# Swapping side chains on a minibinder for segregation and condensation protein B

The target was a putative segregation and condensation protein B from Methanococcales, or possibly one domain of it. The binding site was made mostly of loops, where tyrosines, methionines and a histidine lay among polar and charged residues.

Target sequence: MKNLIGINPNQRLVAITRMYRDIAEIIDIEDYDVVNPYNNKLKERYDLLIISKGYKERVEKLNPYPIFEIKSATFNDLIDSMENLIKLNIGDKNKIKNYNETINIAQNRIKSMKYNNTIKLNSNSTFIKKIIIDLGLTLSDDGITIIPDYMANKCDINDNKDIVILKTHNYDLNTLERIENRYLQIINSINSL

Starting minibinder, 63 residues long: MTKKEFEDMLEMFSTAFGDLYSEVKKVWEKNKGKSEEERYKELQKFFNEKGSKNKEKLDALYS

The predicted pose of the binder on its target:
Amino acid sequence: MKNLIGINPNQRLVAITRMYRDIAEIIDIEDYDVVNPYNNKLKERYDLLIISKGYKERVEKLNPYPIFEIKSATFNDLIDSMENLIKLNIGDKNKIKNYNETINIAQNRIKSMKYNNTIKLNSNSTFIKKIIIDLGLTLSDDGITIIPDYMANKCDINDNKDIVILKTHNYDLNTLERIENRYLQIINSINSL
Amino acid sequence: MTKKEFEDMLEMFSTAFGDLYSEVKKVWEKNKGKSEEERYKELQKFFNEKGSKNKEKLDALYS
């Protein structure tokens, strides 16, 4: 990547996955690459890889560089990830603090919504379970089952009126909008009962 | 599924499983006599089957 003319020994090379590119822009991470490090050796060396939570051990085997994992299942997950970036001195602290305010505004908008909180829900997905809990709803094996669109089984959805399919990843949406969208889909499903 | 939903799904599954272009292309070409809507429906079936068989890999991606 760097040529002899452009080499700066103090410049950090940061890579981020496409899913979190918006975060790199929002918090002003200087000079970053968008990469897919999960199943491939990267052609460039990096001082930091920013990836999805849960894949650090796997990615390290292929790409032995320092890794930061972003959590983004809930609003608080994203805030915690941003606070950890501040602690690691990654990105602009003031822009991160401003972004945390934006996240809080979105969370408060969701928390202000009315929905029947006596409805029992279930899911085959850990991150959807986290959202259900954060909404203050009860998880139960006999609840309405919310299934992410990538794990829907034909047998699970056939003739079963107690199943809701959640569309989990619209990459036209940024990270915060995807979180909001998933919360809204669950709330709207409850309100349609 | 729409073309946009397919593109998002392919990116997500490629993160978890590596390059799936060849497998996706086989499903697409196997159904070339069908409408575009029906061909994307067959691709949705492909992703649903692969996702159901590999729940741990996909669920971990977003924890």

The binder met the site with helix 1, helix 3 and its C-terminal tail. Helix 1 ran past target N39, Y150, H169 and Y171, while helix 3 and the tail reached target Y55, T126, F127 and the stretch from Y150 to N153.

Each round made one or two swaps in the parent, meaning the best design up to that point. All structures and effects came from comparing computed models, and none was measured.

## Round 1: S14N

Binder S14, in helix 1, hydrogen bonded through its backbone to target N39. Swapping it for asparagine made no clear difference to predicted binding, and the parent stayed. N14 kept the same bond, probably because a backbone contact depends little on which small polar side chain is attached.

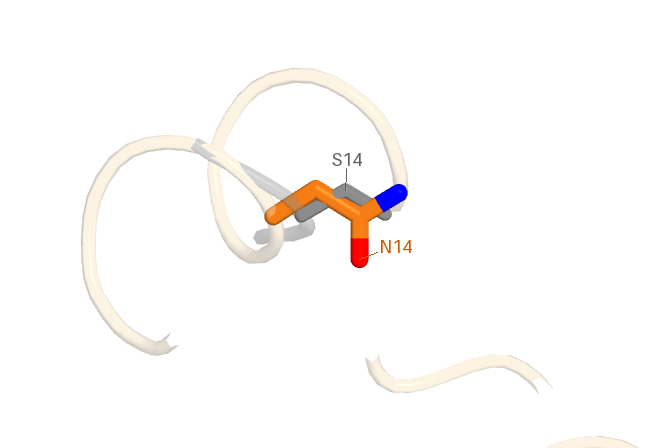
The binder's S14N swap, with the old side chain in gray and the new one in orange; target residues, blue in the close-ups, are too distant to appear here. In every panel, a dashed line is a polar contact in that particular model; the description keeps to bonds found in a majority of the models.

## Round 2: K55A

In helix 3, binder K55 rested against target M151. The calculation was indifferent to trimming it to alanine, so the swap was not kept. A55 still reached target M151, suggesting that the lysine's length and charge had added little.

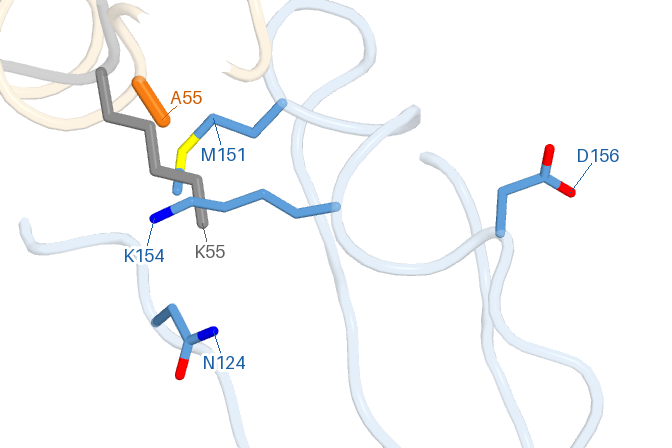
Binder K55A with target N124, M151, K154 and D156.

## Round 3: L58F

Binder L58, also in helix 3, lay against the ring of target Y150. Phenylalanine in its place was predicted to destabilize the complex and was dropped. The variant could not be placed reliably on the target, so its contacts were unknown. A rigid ring may have been too bulky for the space that leucine filled.

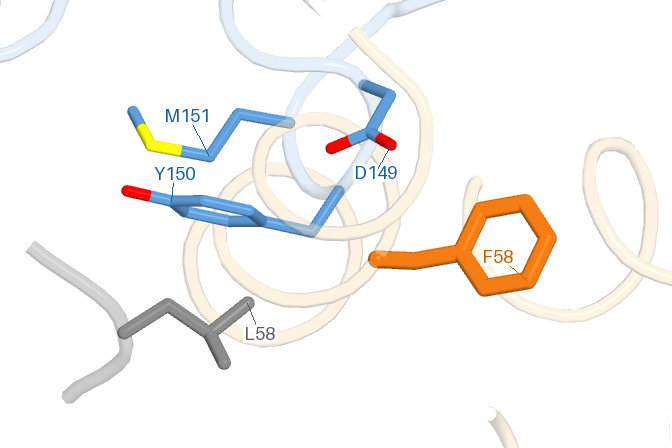
Binder L58F, overlaid on the parent's pose, with target D149, Y150 and M151.

## Round 4: Y62F

In the binder's tail, Y62 nestled among target M19, F127, Y150 and H169, and hydrogen bonded to the histidine. Changing it to phenylalanine, which lacks the hydroxyl, left predicted binding about level. The parent kept its tyrosine.

F62 touched target F127, T168, H169 and R182, and its backbone bonded to that of target A73. Binder D59 traded its side-chain contacts with target T126 for a hydrogen bond to target Y150, and binder S52 came away from target N153. The new contacts seem to have offset those lost.

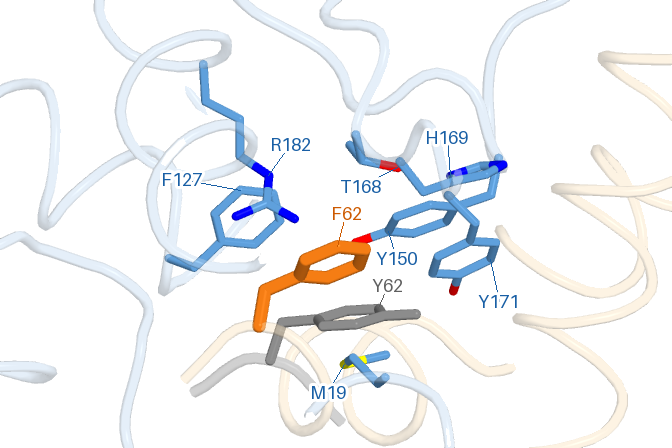
Binder Y62F among target M19, F127, Y150, T168, H169, Y171 and R182.

## Round 5: F13M

Methionine replaced binder F13, a helix 1 residue that leaned on target Y150. The predicted effect was neutral, and the swap was set aside. M13 only grazed the tyrosine. Elsewhere, binder L58 gained contact with target M151, while binder K57 lost its backbone hydrogen bond to target Y55. An aromatic ring at position 13 was apparently not essential.

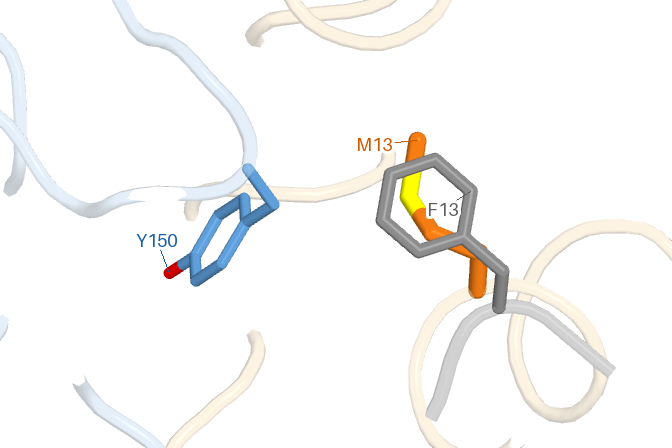
Binder F13M beside target Y150.

## Round 6: E5K and S14G

Two helix 1 residues changed together. Binder E5, which formed a salt bridge with target K167, became lysine, and binder S14, whose backbone bonded to target N39, became glycine. The pair was disfavored by the calculation and discarded.

No dependable pose emerged. Lysine would have put like charges face to face, and glycine tends to loosen a helix, so either swap or both could have been responsible.

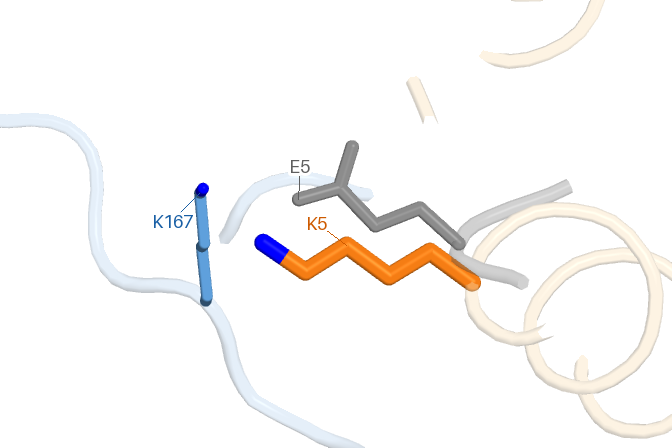
Binder E5K, overlaid on the parent's pose, with target K167.

## Round 7: G18L

Binder G18 sat in the loop after helix 1, just brushing target N39. With leucine there, the design was predicted to bind more weakly, and the parent stood. The variant's position on the target was uncertain. Glycine can adopt backbone angles that strain other residues, and the turn out of the helix may have needed them.

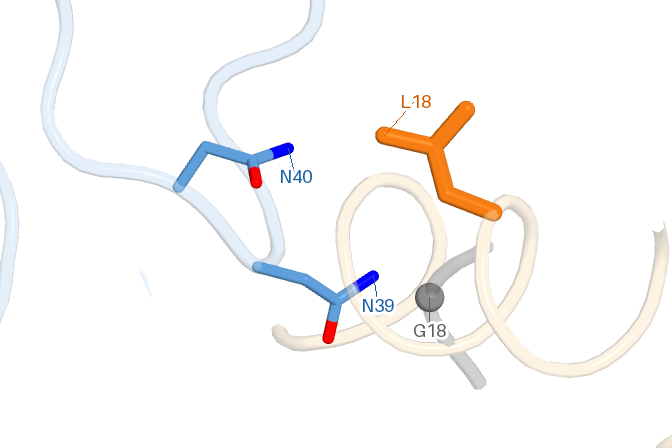
Binder G18L, superimposed on the parent's pose, near target N39 and N40.

## Round 8: M12V and N48Y

Binder M12 in helix 1, which touched target Y150 and H169, became valine. Binder N48 in helix 3, which touched target A152, became tyrosine. Together the swaps were predicted to stabilize the complex, and this design became the parent.

V12 kept both of methionine's partners and added target Y171, while Y48 spread across target A152, N153 and I157. Binder L58 now met target M151, binder S63 met target T126, and the backbones of binder Y62 and target K53 formed a hydrogen bond. In exchange, binder S52, K55 and K57 loosened or lost their holds on target N153, M151 and Y55, respectively. Broader packing plausibly explained the gain, though neither swap was tried alone.

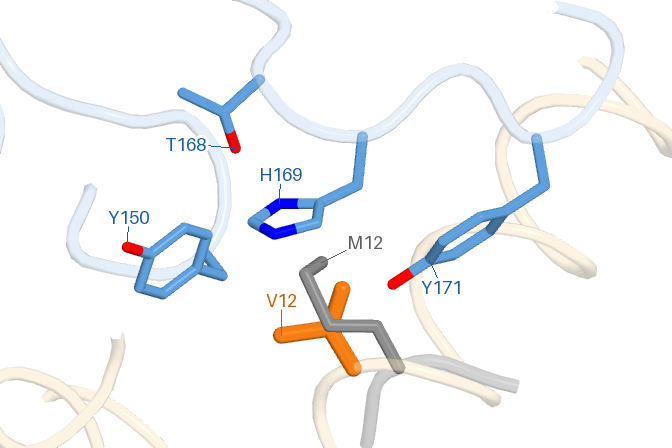
Binder M12V with target Y150, T168, H169 and Y171.

## Round 9: E11N

From helix 1, binder E11 made a salt bridge with target R18 and lay alongside target Y171. Substituting asparagine brought a large predicted loss, so glutamate stayed. The modelled pose was too uncertain to read. A shorter, neutral side chain could not have kept the charge pairing and may also have fallen short of the tyrosine.

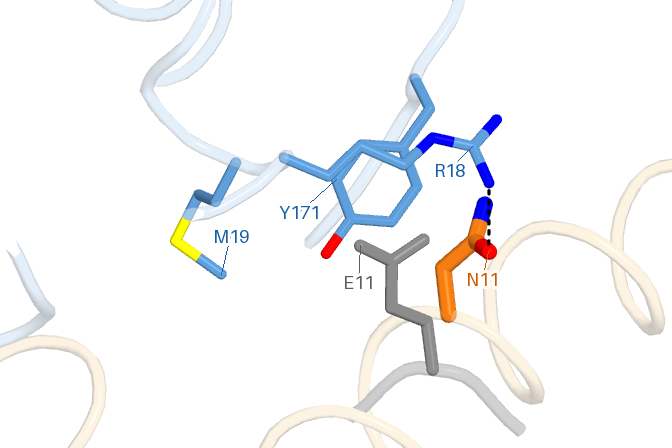
Binder E11N with target R18, M19 and Y171.

## Round 10: Y48E

Glutamate replaced binder Y48, which covered target A152, N153 and I157. The calculation strongly disfavored the swap, and it went no further. There was no trustworthy pose to inspect, but a charged group was probably a poor substitute for a broad ring on this partly nonpolar patch. That suggested the tyrosine mattered, without settling its share of the round 8 gain.

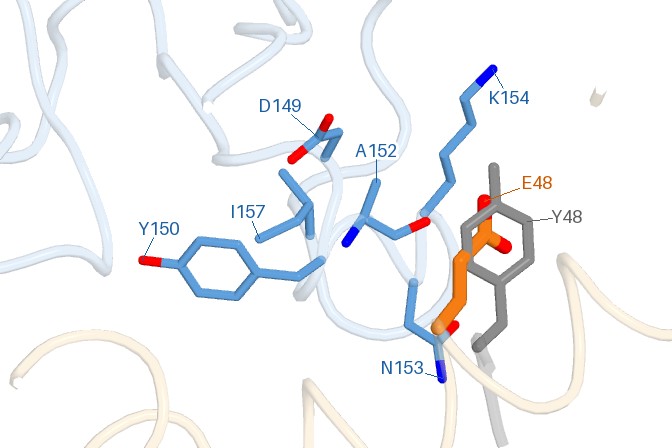
Binder Y48E with target D149, Y150, A152, N153, K154 and I157.

## Round 11: E49K

Next along helix 3, binder E49 had no lasting contact with the target. Reversing its charge with lysine gave a design predicted to bind more tightly, which became the parent.

K49 found no steady partner either, but binder K57 and L61 both gained backbone hydrogen bonds to target Y55. The effect was presumably indirect, perhaps a change in charge balance that shifted how helix 3 settled.

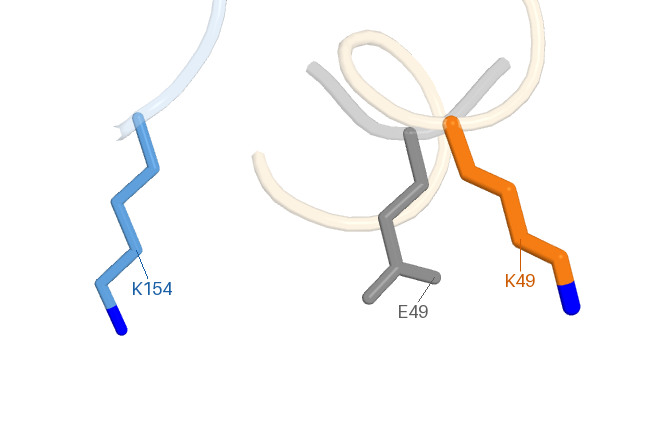
Binder E49K with target K154.

## Round 12: S52I

Binder S52, in helix 3, made only glancing contact with target N153. Isoleucine there was predicted to destabilize the complex greatly and was rejected.

I52 made no persistent target contact, and the binder's tail lost the backbone hydrogen bonds from L61 to target Y55 and from Y62 to target K53. The bulky, branched side chain may have nudged helix 3 and the tail out of position.

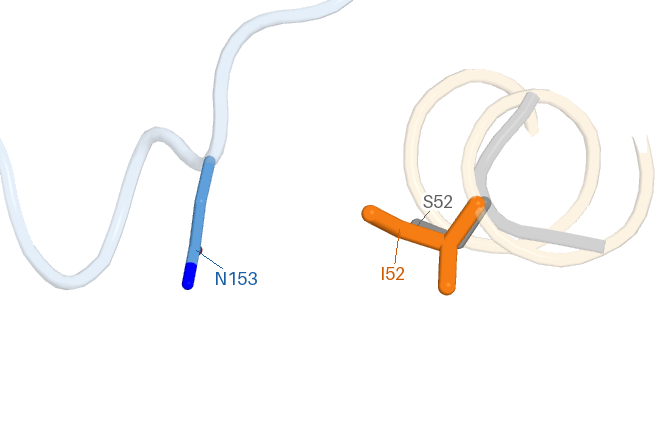
Binder S52I beside target N153.

## Round 13: M9K and A60Y

Lysine replaced binder M9 in helix 1, which pressed against target D149 and Y150. Tyrosine replaced binder A60 in helix 3, which sat against target Y55. The result was a steep predicted loss, and neither swap was kept.

The binder had no reliable placement. A charge beside target Y150 could have been costly, as could a large ring where a methyl group had fitted, but the two effects could not be separated.

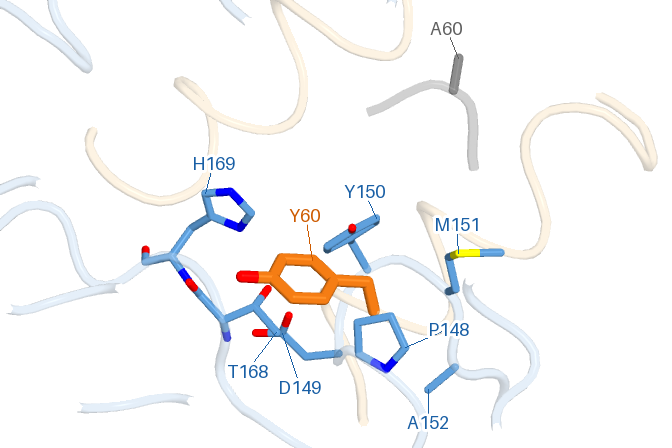
Binder A60Y, overlaid on the parent's pose, with target P148 through A152, T168 and H169.

## Round 14: D8I

Binder D8 lay against target H169 and Y171 from helix 1. With isoleucine in its place, the design was predicted to bind much more weakly, and the parent was retained.

I8 touched only target H169. Binder K4 lost its contacts with target N170 and D172, and binder V12 parted from target Y171, although binder Y62 gained contact with target Y150. Aspartate apparently helped seat the start of helix 1 along this target loop in a way that a branched hydrocarbon could not.

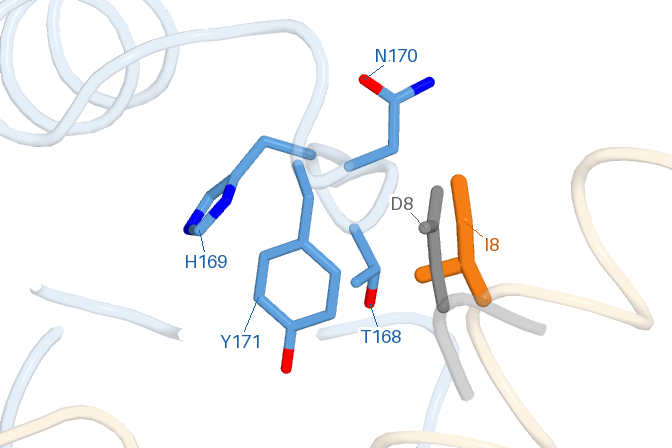
Binder D8I with target T168, H169, N170 and Y171.

## Round 15: G18L

Leucine was tried at binder position 18 in the current parent, where the loop glycine lightly touched target N39 and R58. It was heavily disfavored by the calculation, and glycine remained. Once again no pose could be trusted. A predicted loss in two different parents supported the idea that this turn needed glycine's flexibility or small size.

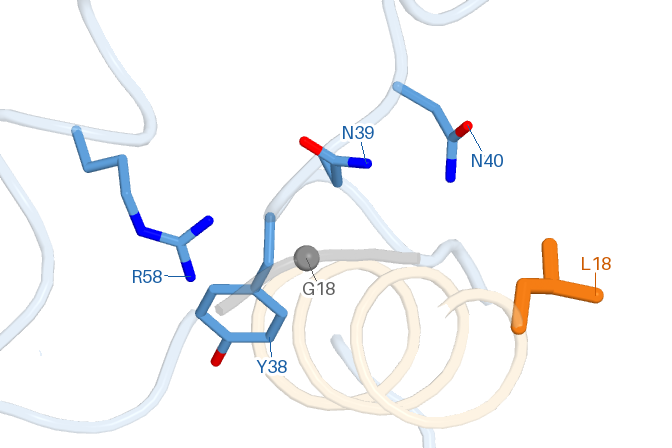
Binder G18L, laid over the parent's pose, with target Y38, N39, N40 and R58.

## Round 16: F17V

At the end of helix 1, binder F17 skimmed target N39 and R58. Shrinking it to valine produced a predicted gain, and the swap was kept. V17 made only faint contact with target R58, so the contacts did not explain the result. Removing bulk may have let the helix end settle more comfortably.

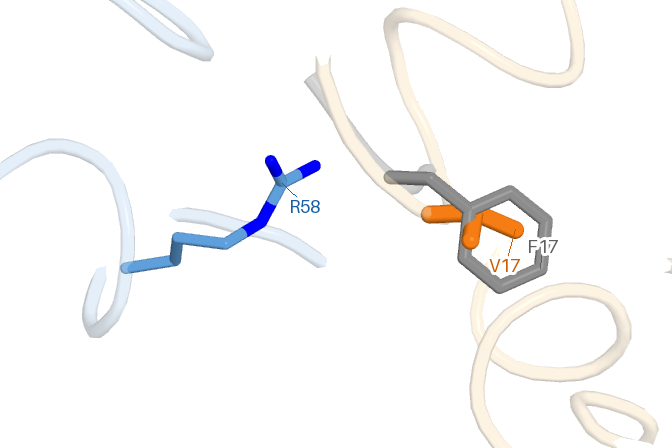
Binder F17V beside target R58.

## M12V, F17V, N48Y and E49K together

The round 16 design was the best overall. It carried these four swaps and was predicted to bind far more tightly than the starting design, with a confidently modelled interface.

Final sequence: MTKKEFEDMLEVFSTAVGDLYSEVKKVWEKNKGKSEEERYKELQKFFYKKGSKNKEKLDALYS

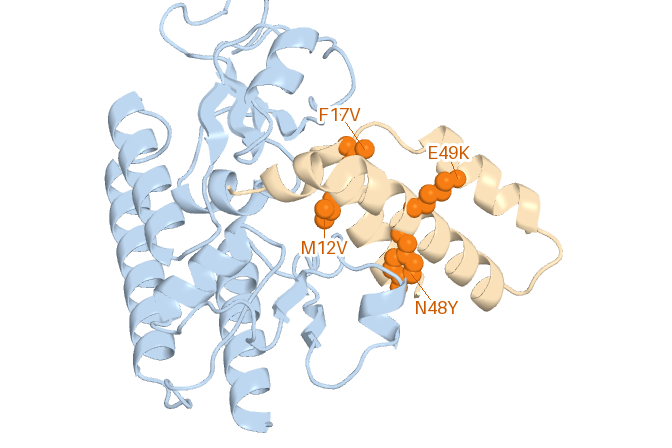
The final complex, with the target in pale blue, the binder in pale orange and the side chains from M12V, F17V, N48Y and E49K as orange spheres.

## What this target wants from a binder

The predictions favored a nonpolar core around target Y150, supplied by binder M9, V12, F13, L58 and L61, with V12 also reaching target H169 and Y171. Two binder rings extended the interface: Y48 over target A152, N153, K154 and I157, and Y62 against target A73, F127 and H169. Methionine was tolerated at binder position 13, and phenylalanine at 62.

Along helix 1, the calculation favored keeping the binder's acidic residues. E5 paired with target K167, D8 lay against target H169 and Y171, and E11 touched target Y171, though its salt bridge to target R18 was absent from the final model. Binder K4 supplied a positive partner for target D172, and binder D59 hydrogen bonded to target T126. Backbone hydrogen bonds tied binder positions 14 to 16 to target N39 and R58, and positions 57, 61 and 62 to target Y55 and K53.

At the binder's margins, the predictions preferred valine to phenylalanine at 17, lysine to glutamate at 49, and small residues at 18 and 52. They argued against added hydrophobic bulk at 8, 18, 52 or 58, asparagine at 11 and glutamate at 48. The pairs E5K with S14G and M9K with A60Y were disfavored too. Even where a side chain hardly touched the target, its size or charge could change the predicted binding.